Fitting a minibinder to the surface of L-fucose mutarotase

A protein surface that mixes aromatic rings with charged side chains poses an awkward problem: a binder has to shield the greasy parts from water without stranding the polar groups beside them. This site on Escherichia coli L-fucose mutarotase was such a surface, and the starting design was a helical minibinder of 67 residues. All the structures and binding outcomes here were computed, and none was measured.

Target sequence: MLKTISPLISPELLKVLAEMGHGDEIIFSDAHFPAHSMGPQVIRADGLLVSDLLQAIIPLFELDSYAPPLVMMAAVEGDTLDPEVERRYRNALSLQAPCPDIIRINRFAFYERAQKAFAIVITGERAKYGNILLKKGVTP

Starting binder: RLSRRRRLAIRDEILRLLRELGTASEQELREMEEFFAGEAVLTPRFFEWFFDEYGFTPAQRRAVRRA

This is the structural model for those sequences.
């Protein structure tokens, strides 16, 4: 346990957040996401919600300003997005500055992007399409 | 890394089998065509997840592996 650092941030996650450089990407995935099949290192955050983790890490993590720093999946044909999922994630990310726009990309484009991530944090989030990718910026 | 010829053969076999199975929409098939033809990393673990997700039979999995 460290002072000022949320107890939701494991030592492993804290190490990864510090190691990431400008332009590196991290995914906070829902429980449905095939994190262990994507290739990058996986950090398990079982029983935790994505929004709680986003709220915990945003004081430590500068979002990129050169490219869209927030990416989620578009719903597949015939399915719909629950708007409360995006609202919760945006609220968690808005604590210190206005939340940037979230870009939606198709499911297989998201998988391709995930294969290039620095790390994937698989959570206990049950929401469908509850995966979000963050791009790290330059720490001021 | 797979050769270009083998990647395209694997792509074609997967798309053919998915049409037989009917477990993917036409939009999904177009997106998969781009994915499998592109630079995605096609590991054994990825394929096992993919086959389970779309309901490939053991015979169909063997057909893809032989492509």
């Amino acid at each position: 346990m460290l002072k000022t650092i949320s107890p939701l941030i494991s030592p492993e996650l804290l190490k990864v957040l510090a190691e990431m450089g400008h332009g590196d990407e991290i995914i906070f995935s829902d429980a449905h996401f095939p994190a262990h099949s994507m290739g990058p290192q996986v950090i398990r955050a079982d029983g935790l919600l994505v929004s709680d983790l986003l709220q915990a890490i945003i004081p430590l993590f500068e979002l990129d300003s050169y490219a869209p720093p927030l990416v989620m999946m578009a719903a597949v044909e015939g399915d719909t997005l629950d708007p409360e999922v995006e609202r919760r994630y945006r609220n968690a990310l808005s604590l210190q500055a206005p939340c940037p726009d979230i870009i939606r990309i198709n499911r297989f484009a998201f998988y391709e992007r995930a294969q290039k991530a620095f790390a994937i944090v698989i959570t206990g989030e049950r929401a469908k399409y509850g995966n979000i990718l963050l791009k790290k910026g330059v720490t001021p | 890394r797979l050769s270009r010829r083998r990647r395209l053969a694997i792509r074609d076999e997967i798309l053919r089998l998915l049409r037989e199975l009917g477990t993917a929409s036409e939009q999904e098939l177009r997106e998969m065509e781009e994915f499998f033809a592109g630079e995605a990393v096609l590991t054994p673990r990825f394929f096992e997840w993919f086959f389970d997700e779309y309901g490939f039979t053991p015979a169909q999995r063997r057909a893809v592996r032989r492509a």

In the starting model, the binder's second and third helices gathered Met32, Phe35, Phe50 and Tyr54 around target Phe108. Next door, binder Glu28 and Glu53 formed salt bridges with target Arg107.

The first mutant, A40G, left predicted binding about the same. Binder Ala40 sat in a loop and only grazed target Glu112 and Gln115, and glycine still brushed Gln115. The methyl group apparently contributed little, and the starting design remained the current lead.

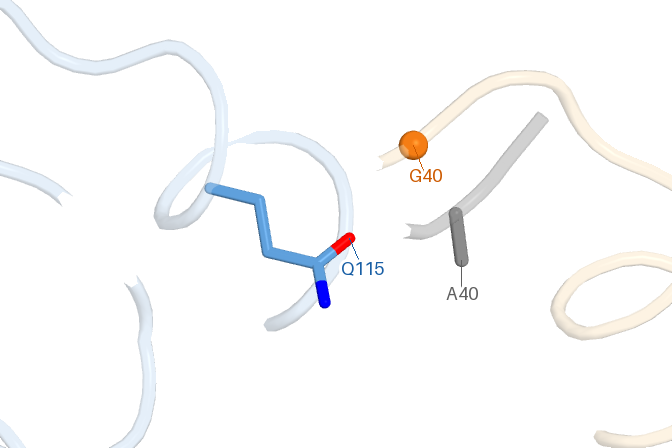
A40G beside target Gln115, with the old side chain in gray, the new one in orange and the target in blue. In every panel, a dashed line is a polar contact in that particular model; the description keeps to bonds found in a majority of the models.

Together, E31N and M32I were predicted to boost binding, and both were carried forward. In the second helix, Asn31 lay against target Asn106 as glutamate had, while Ile32 took over methionine's contact with target Phe108. The shorter side chains may have fitted these partners better, but neither edit could be credited alone.

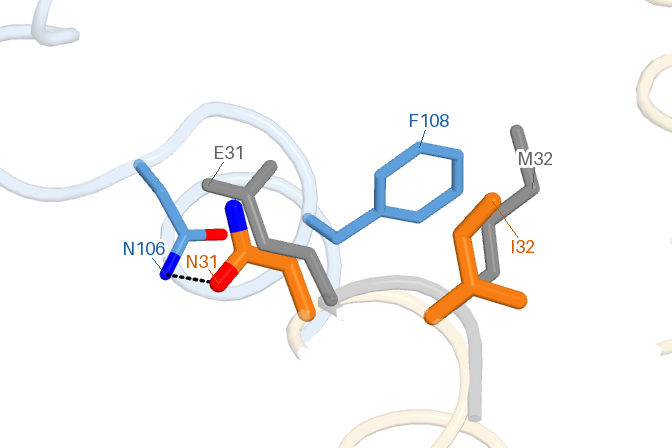
E31N and M32I with target Asn106 and Phe108.

A40K was computed to be unfavorable. A long, positive side chain replaced the loop alanine near target Glu112 and Gln115, but the model could not place this mutant reliably, so its contacts offered no explanation.

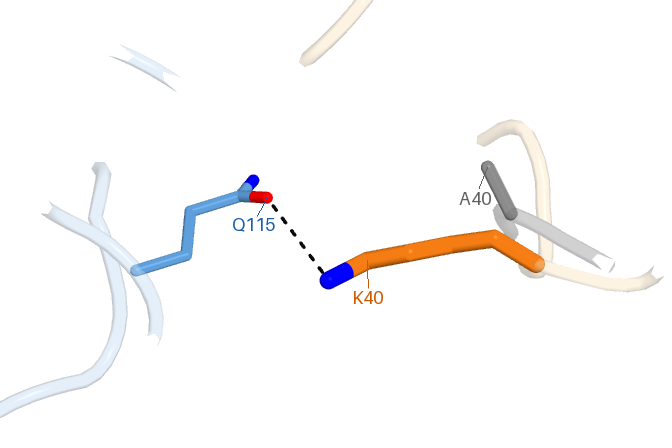
A40K near target Gln115, with the old binder laid onto the new pose.

The mutant carrying Q27H and E53Y was a poorer predicted binder, with an uncertain pose. Binder Gln27 had only skimmed target Glu77, whereas Glu53, in the third helix, had paired with target Arg107. Losing that charge pair seemed the likelier cause.

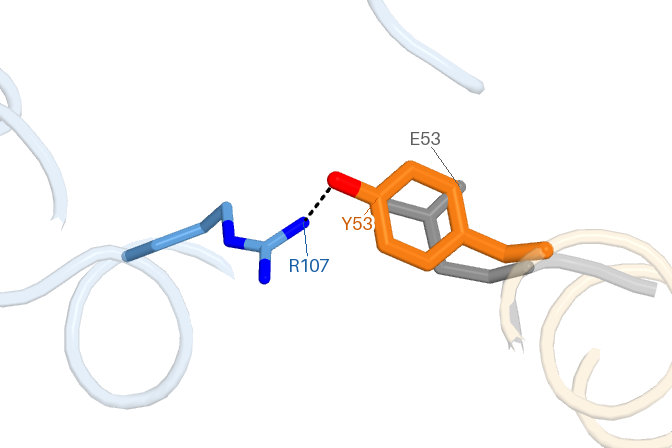
E53Y with target Arg107.

R45L with F46E was strongly disfavored by the calculation, and no dependable pose emerged. In the third helix, Arg45 had hydrogen-bonded to the backbone of target His36, and Phe46 had rested on target Met38. Leucine's side chain cannot make that bond, and glutamate is a poor partner for greasy methionine, so either edit could have hurt.

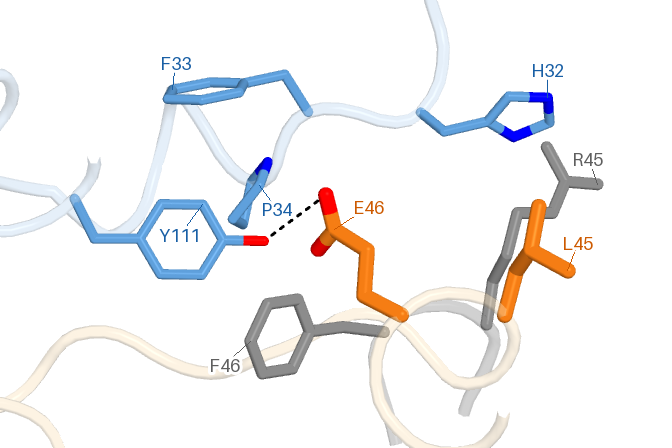
R45L and F46E with target His32, Phe33, Pro34 and Tyr111, the old binder overlaid on the new pose.

Combining N31Q with A40K was predicted to diminish binding. Gln31 still met target Asn106, and Lys40 now leaned on target Glu112. Elsewhere, though, binder Glu28 and Tyr54 lost their polar links to target Arg107, and binder Val41 lost its backbone hydrogen bond to target Gln115. Lysine had already been disfavored alone, making it a plausible culprit.

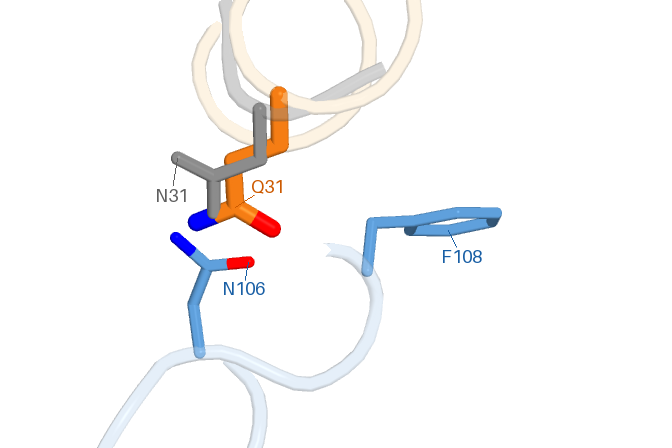
N31Q with target Asn106 and Phe108.

F50W and E53W gave a far poorer predicted binder that could not be positioned with confidence. These third-helix residues had covered target Phe108 and paired with target Arg107, respectively. The tryptophans removed a negative charge and may also have crowded the interface.

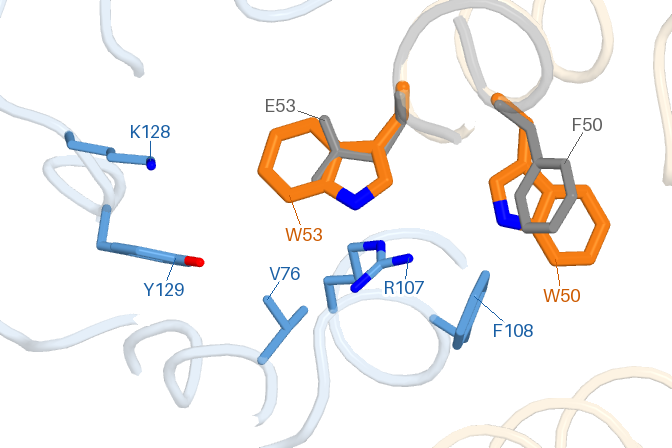
F50W and E53W near target Val76, Arg107 and Phe108, with the old binder superposed on the new pose.

On its own, F35N was computed to be highly unfavorable. From the second helix, Phe35 had spanned target Phe108, Tyr111 and Glu112. The mutant had no trustworthy pose, but a small polar amide probably could not replace the ring's broad nonpolar face.

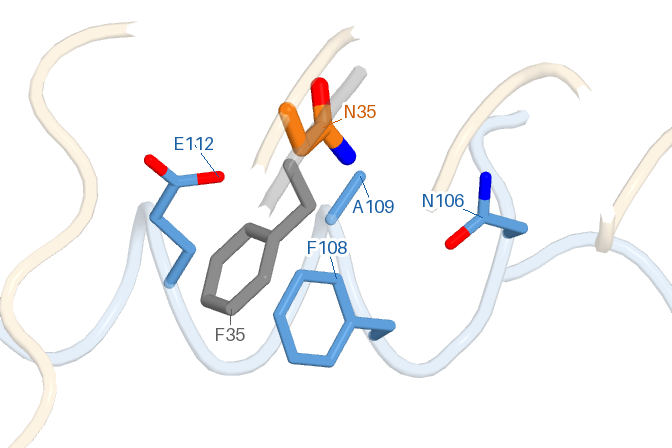
F35N with target Asn106, Phe108, Ala109 and Glu112, the old binder laid over the new pose.

The calculation disfavored S25H with R45H. In the binder's loop, His25 hydrogen-bonded to the backbone of target Glu77, a residue that serine had also engaged. His45 kept contact with target Ser37 but lost arginine's bond to the His36 backbone, perhaps for lack of reach. Binder Phe35 also slipped off target Tyr111.

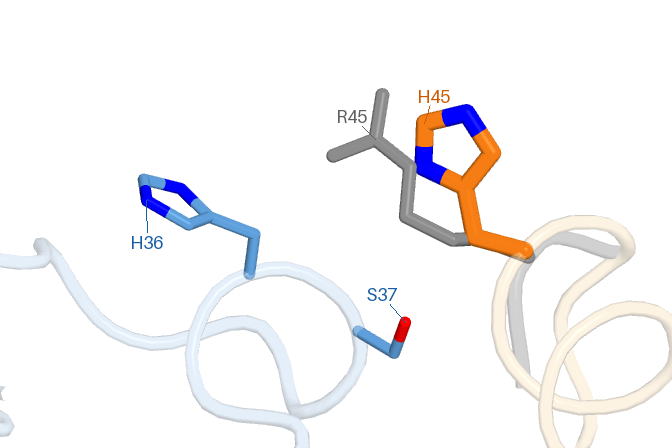
R45H with target His36 and Ser37.

N31D with V41R made a better predicted binder, which became the current lead. Asp31 stayed against target Asn106. In the loop, Val41 had held target Gln115 through its own backbone; Arg41 kept that bond, lay along Gln115 and added a hydrogen bond to its backbone. Arginine's length and hydrogen-bond donors suit exposed carbonyls, which may explain the gain, although the edits were not separated.

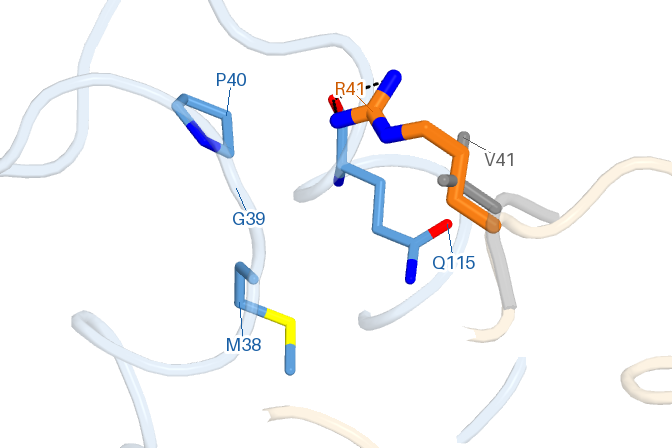
V41R with target Met38, Gly39, Pro40 and Gln115.

With E28D and F35Y, the design was less likely to bind, by the model. Asp28 retained the salt bridge to target Arg107, while Tyr35 hydrogen-bonded to target Glu112 and traded contact with Tyr111 for Ala109. The pose shifted, costing binder Arg41 its hydrogen bonds to target Gln115 and bringing binder Arg1 near the like charge of target Lys116. Those costs apparently outweighed the new bond.

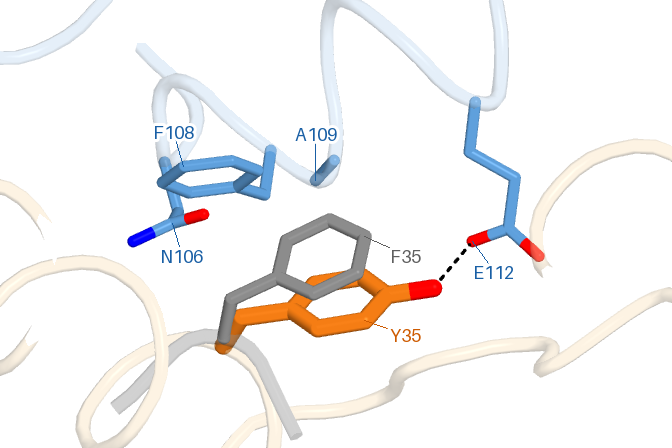
F35Y with target Asn106, Phe108, Ala109 and Glu112, the old binder overlaid on the new pose.

R41Y was predicted to diminish binding sharply. Tyrosine still lay against target Gln115 and bonded to it through the binder's backbone, but the bond to the target's backbone disappeared. New contacts between binder Gln27 and target Glu77 did not compensate. This suggested that arginine's donors or charge mattered more than its bulk.

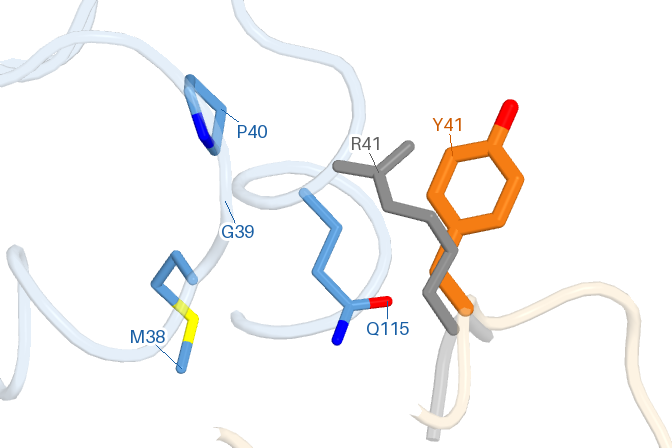
R41Y with target Met38, Gly39, Pro40 and Gln115.

Y54F was favored by the calculation and joined the current lead. Removing the hydroxyl from this third-helix ring sacrificed a hydrogen bond to target Arg107, yet the ring stayed on target Phe108, which binder Glu28 now touched too. With acidic partners already serving Arg107, the hydroxyl may not have repaid the cost of leaving water.

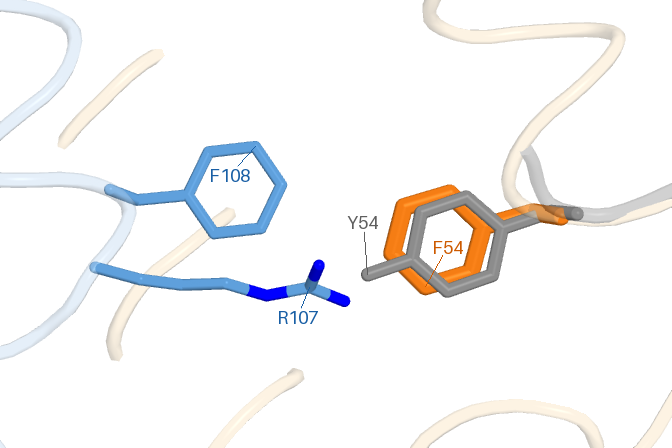
Y54F with target Arg107 and Phe108.

D31Q plus R41Q was computed to be unfavorable. Gln31 reached target Phe108 as well as Asn106, but binder Glu28 lost its contact with that ring. In the current lead, Arg41 bonded to the backbones of target Met38 and Gln115; the shorter, neutral Gln41 kept only the bond from its own backbone to Gln115. That loss plausibly contributed.

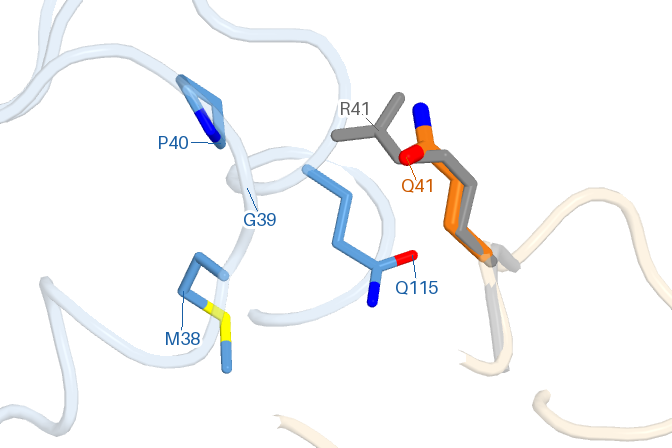
R41Q with target Met38, Gly39, Pro40 and Gln115.

D31I and R45K produced a poorer predicted binder. Ile31 added contact with target Phe108, while Lys45 made a backbone hydrogen bond to target Ser37 in place of arginine's bond to His36. Binder Phe35 and Trp49 also lost touch with target Tyr111 and Ser37, respectively. Positive charge alone may not suffice at position 45, though isoleucine could share the blame.

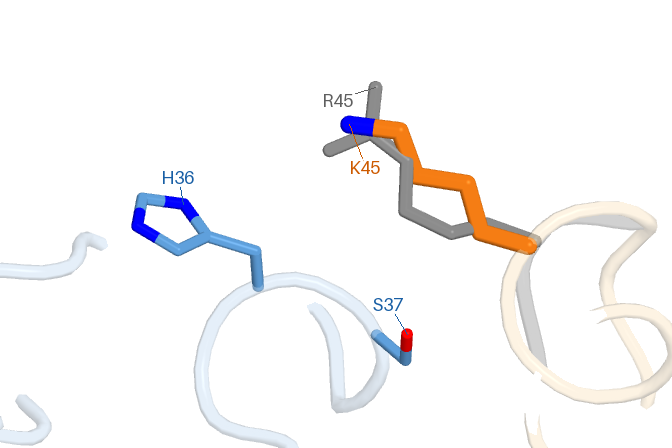
R45K with target His36 and Ser37.

Pairing A40G with T57S made little difference to predicted binding, and neither loop edit was kept. Position 40 still grazed target Glu112 and Gln115, and position 57 had no lasting target contact. Binder Arg41 and Arg45 lost bonds to the backbones of target Gln115 and His36, perhaps offset as binder Glu39 bonded to target Glu112 and binder Trp49 reached target Phe108.

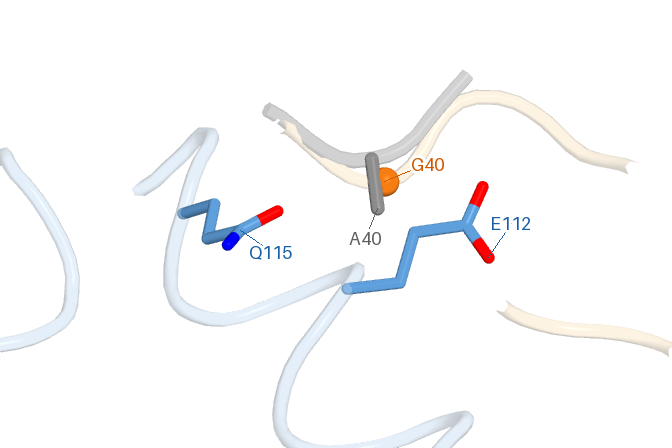
A40G with target Glu112 and Gln115.

L17F was computed to be roughly neutral and was not adopted. Neither side chain at this first-helix position made steady contact with the target. Farther away, binder Trp49 gained contact with target Phe108 while binder Arg41 lost part of its hold on target Gln115.

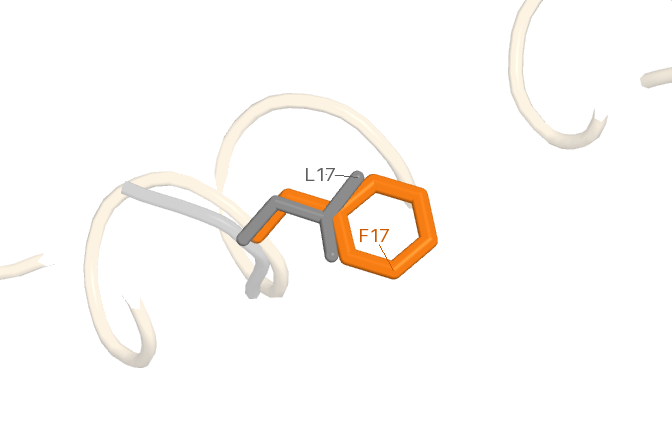
L17F, with no target residue near enough to be drawn.

The best design overall was therefore the Y54F mutant, which differed from the start by E31D, M32I, V41R and Y54F. It was a far better predicted binder than the starting design, although confidence in its modelled interface was only moderate.

Final binder: RLSRRRRLAIRDEILRLLRELGTASEQELRDIEEFFAGEARLTPRFFEWFFDEFGFTPAQRRAVRRA

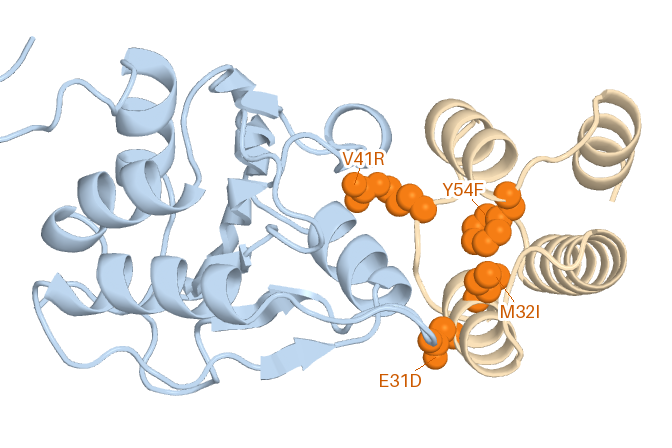
The whole final complex, with the target in pale blue, the binder in pale orange and side chains that differ from the start as orange spheres.

For this target, the predictions favored a nonpolar cluster of binder Ile32, Phe35, Phe50 and Phe54 around target Phe108, with binder Phe46 and Trp49 extending the cover to target Met38, Pro34 and Tyr111. Single edits supported phenylalanine over asparagine at 35 and over tyrosine at 54. Beside that cluster, the favored designs kept glutamates at 28 and 53 facing target Arg107, and a short polar residue at 31 against target Asn106.

The predictions also favored arginines at binder positions 41 and 45, long enough to donate hydrogen bonds to the target's backbone, with the evidence clearest at 41. Position 40 did best with a small residue. The changes to avoid were lysine at 40, tyrosine at 41 and a small polar residue at 35, along with, on the weaker evidence of paired edits, an acid at 46 or bulkier rings at 50 and 53.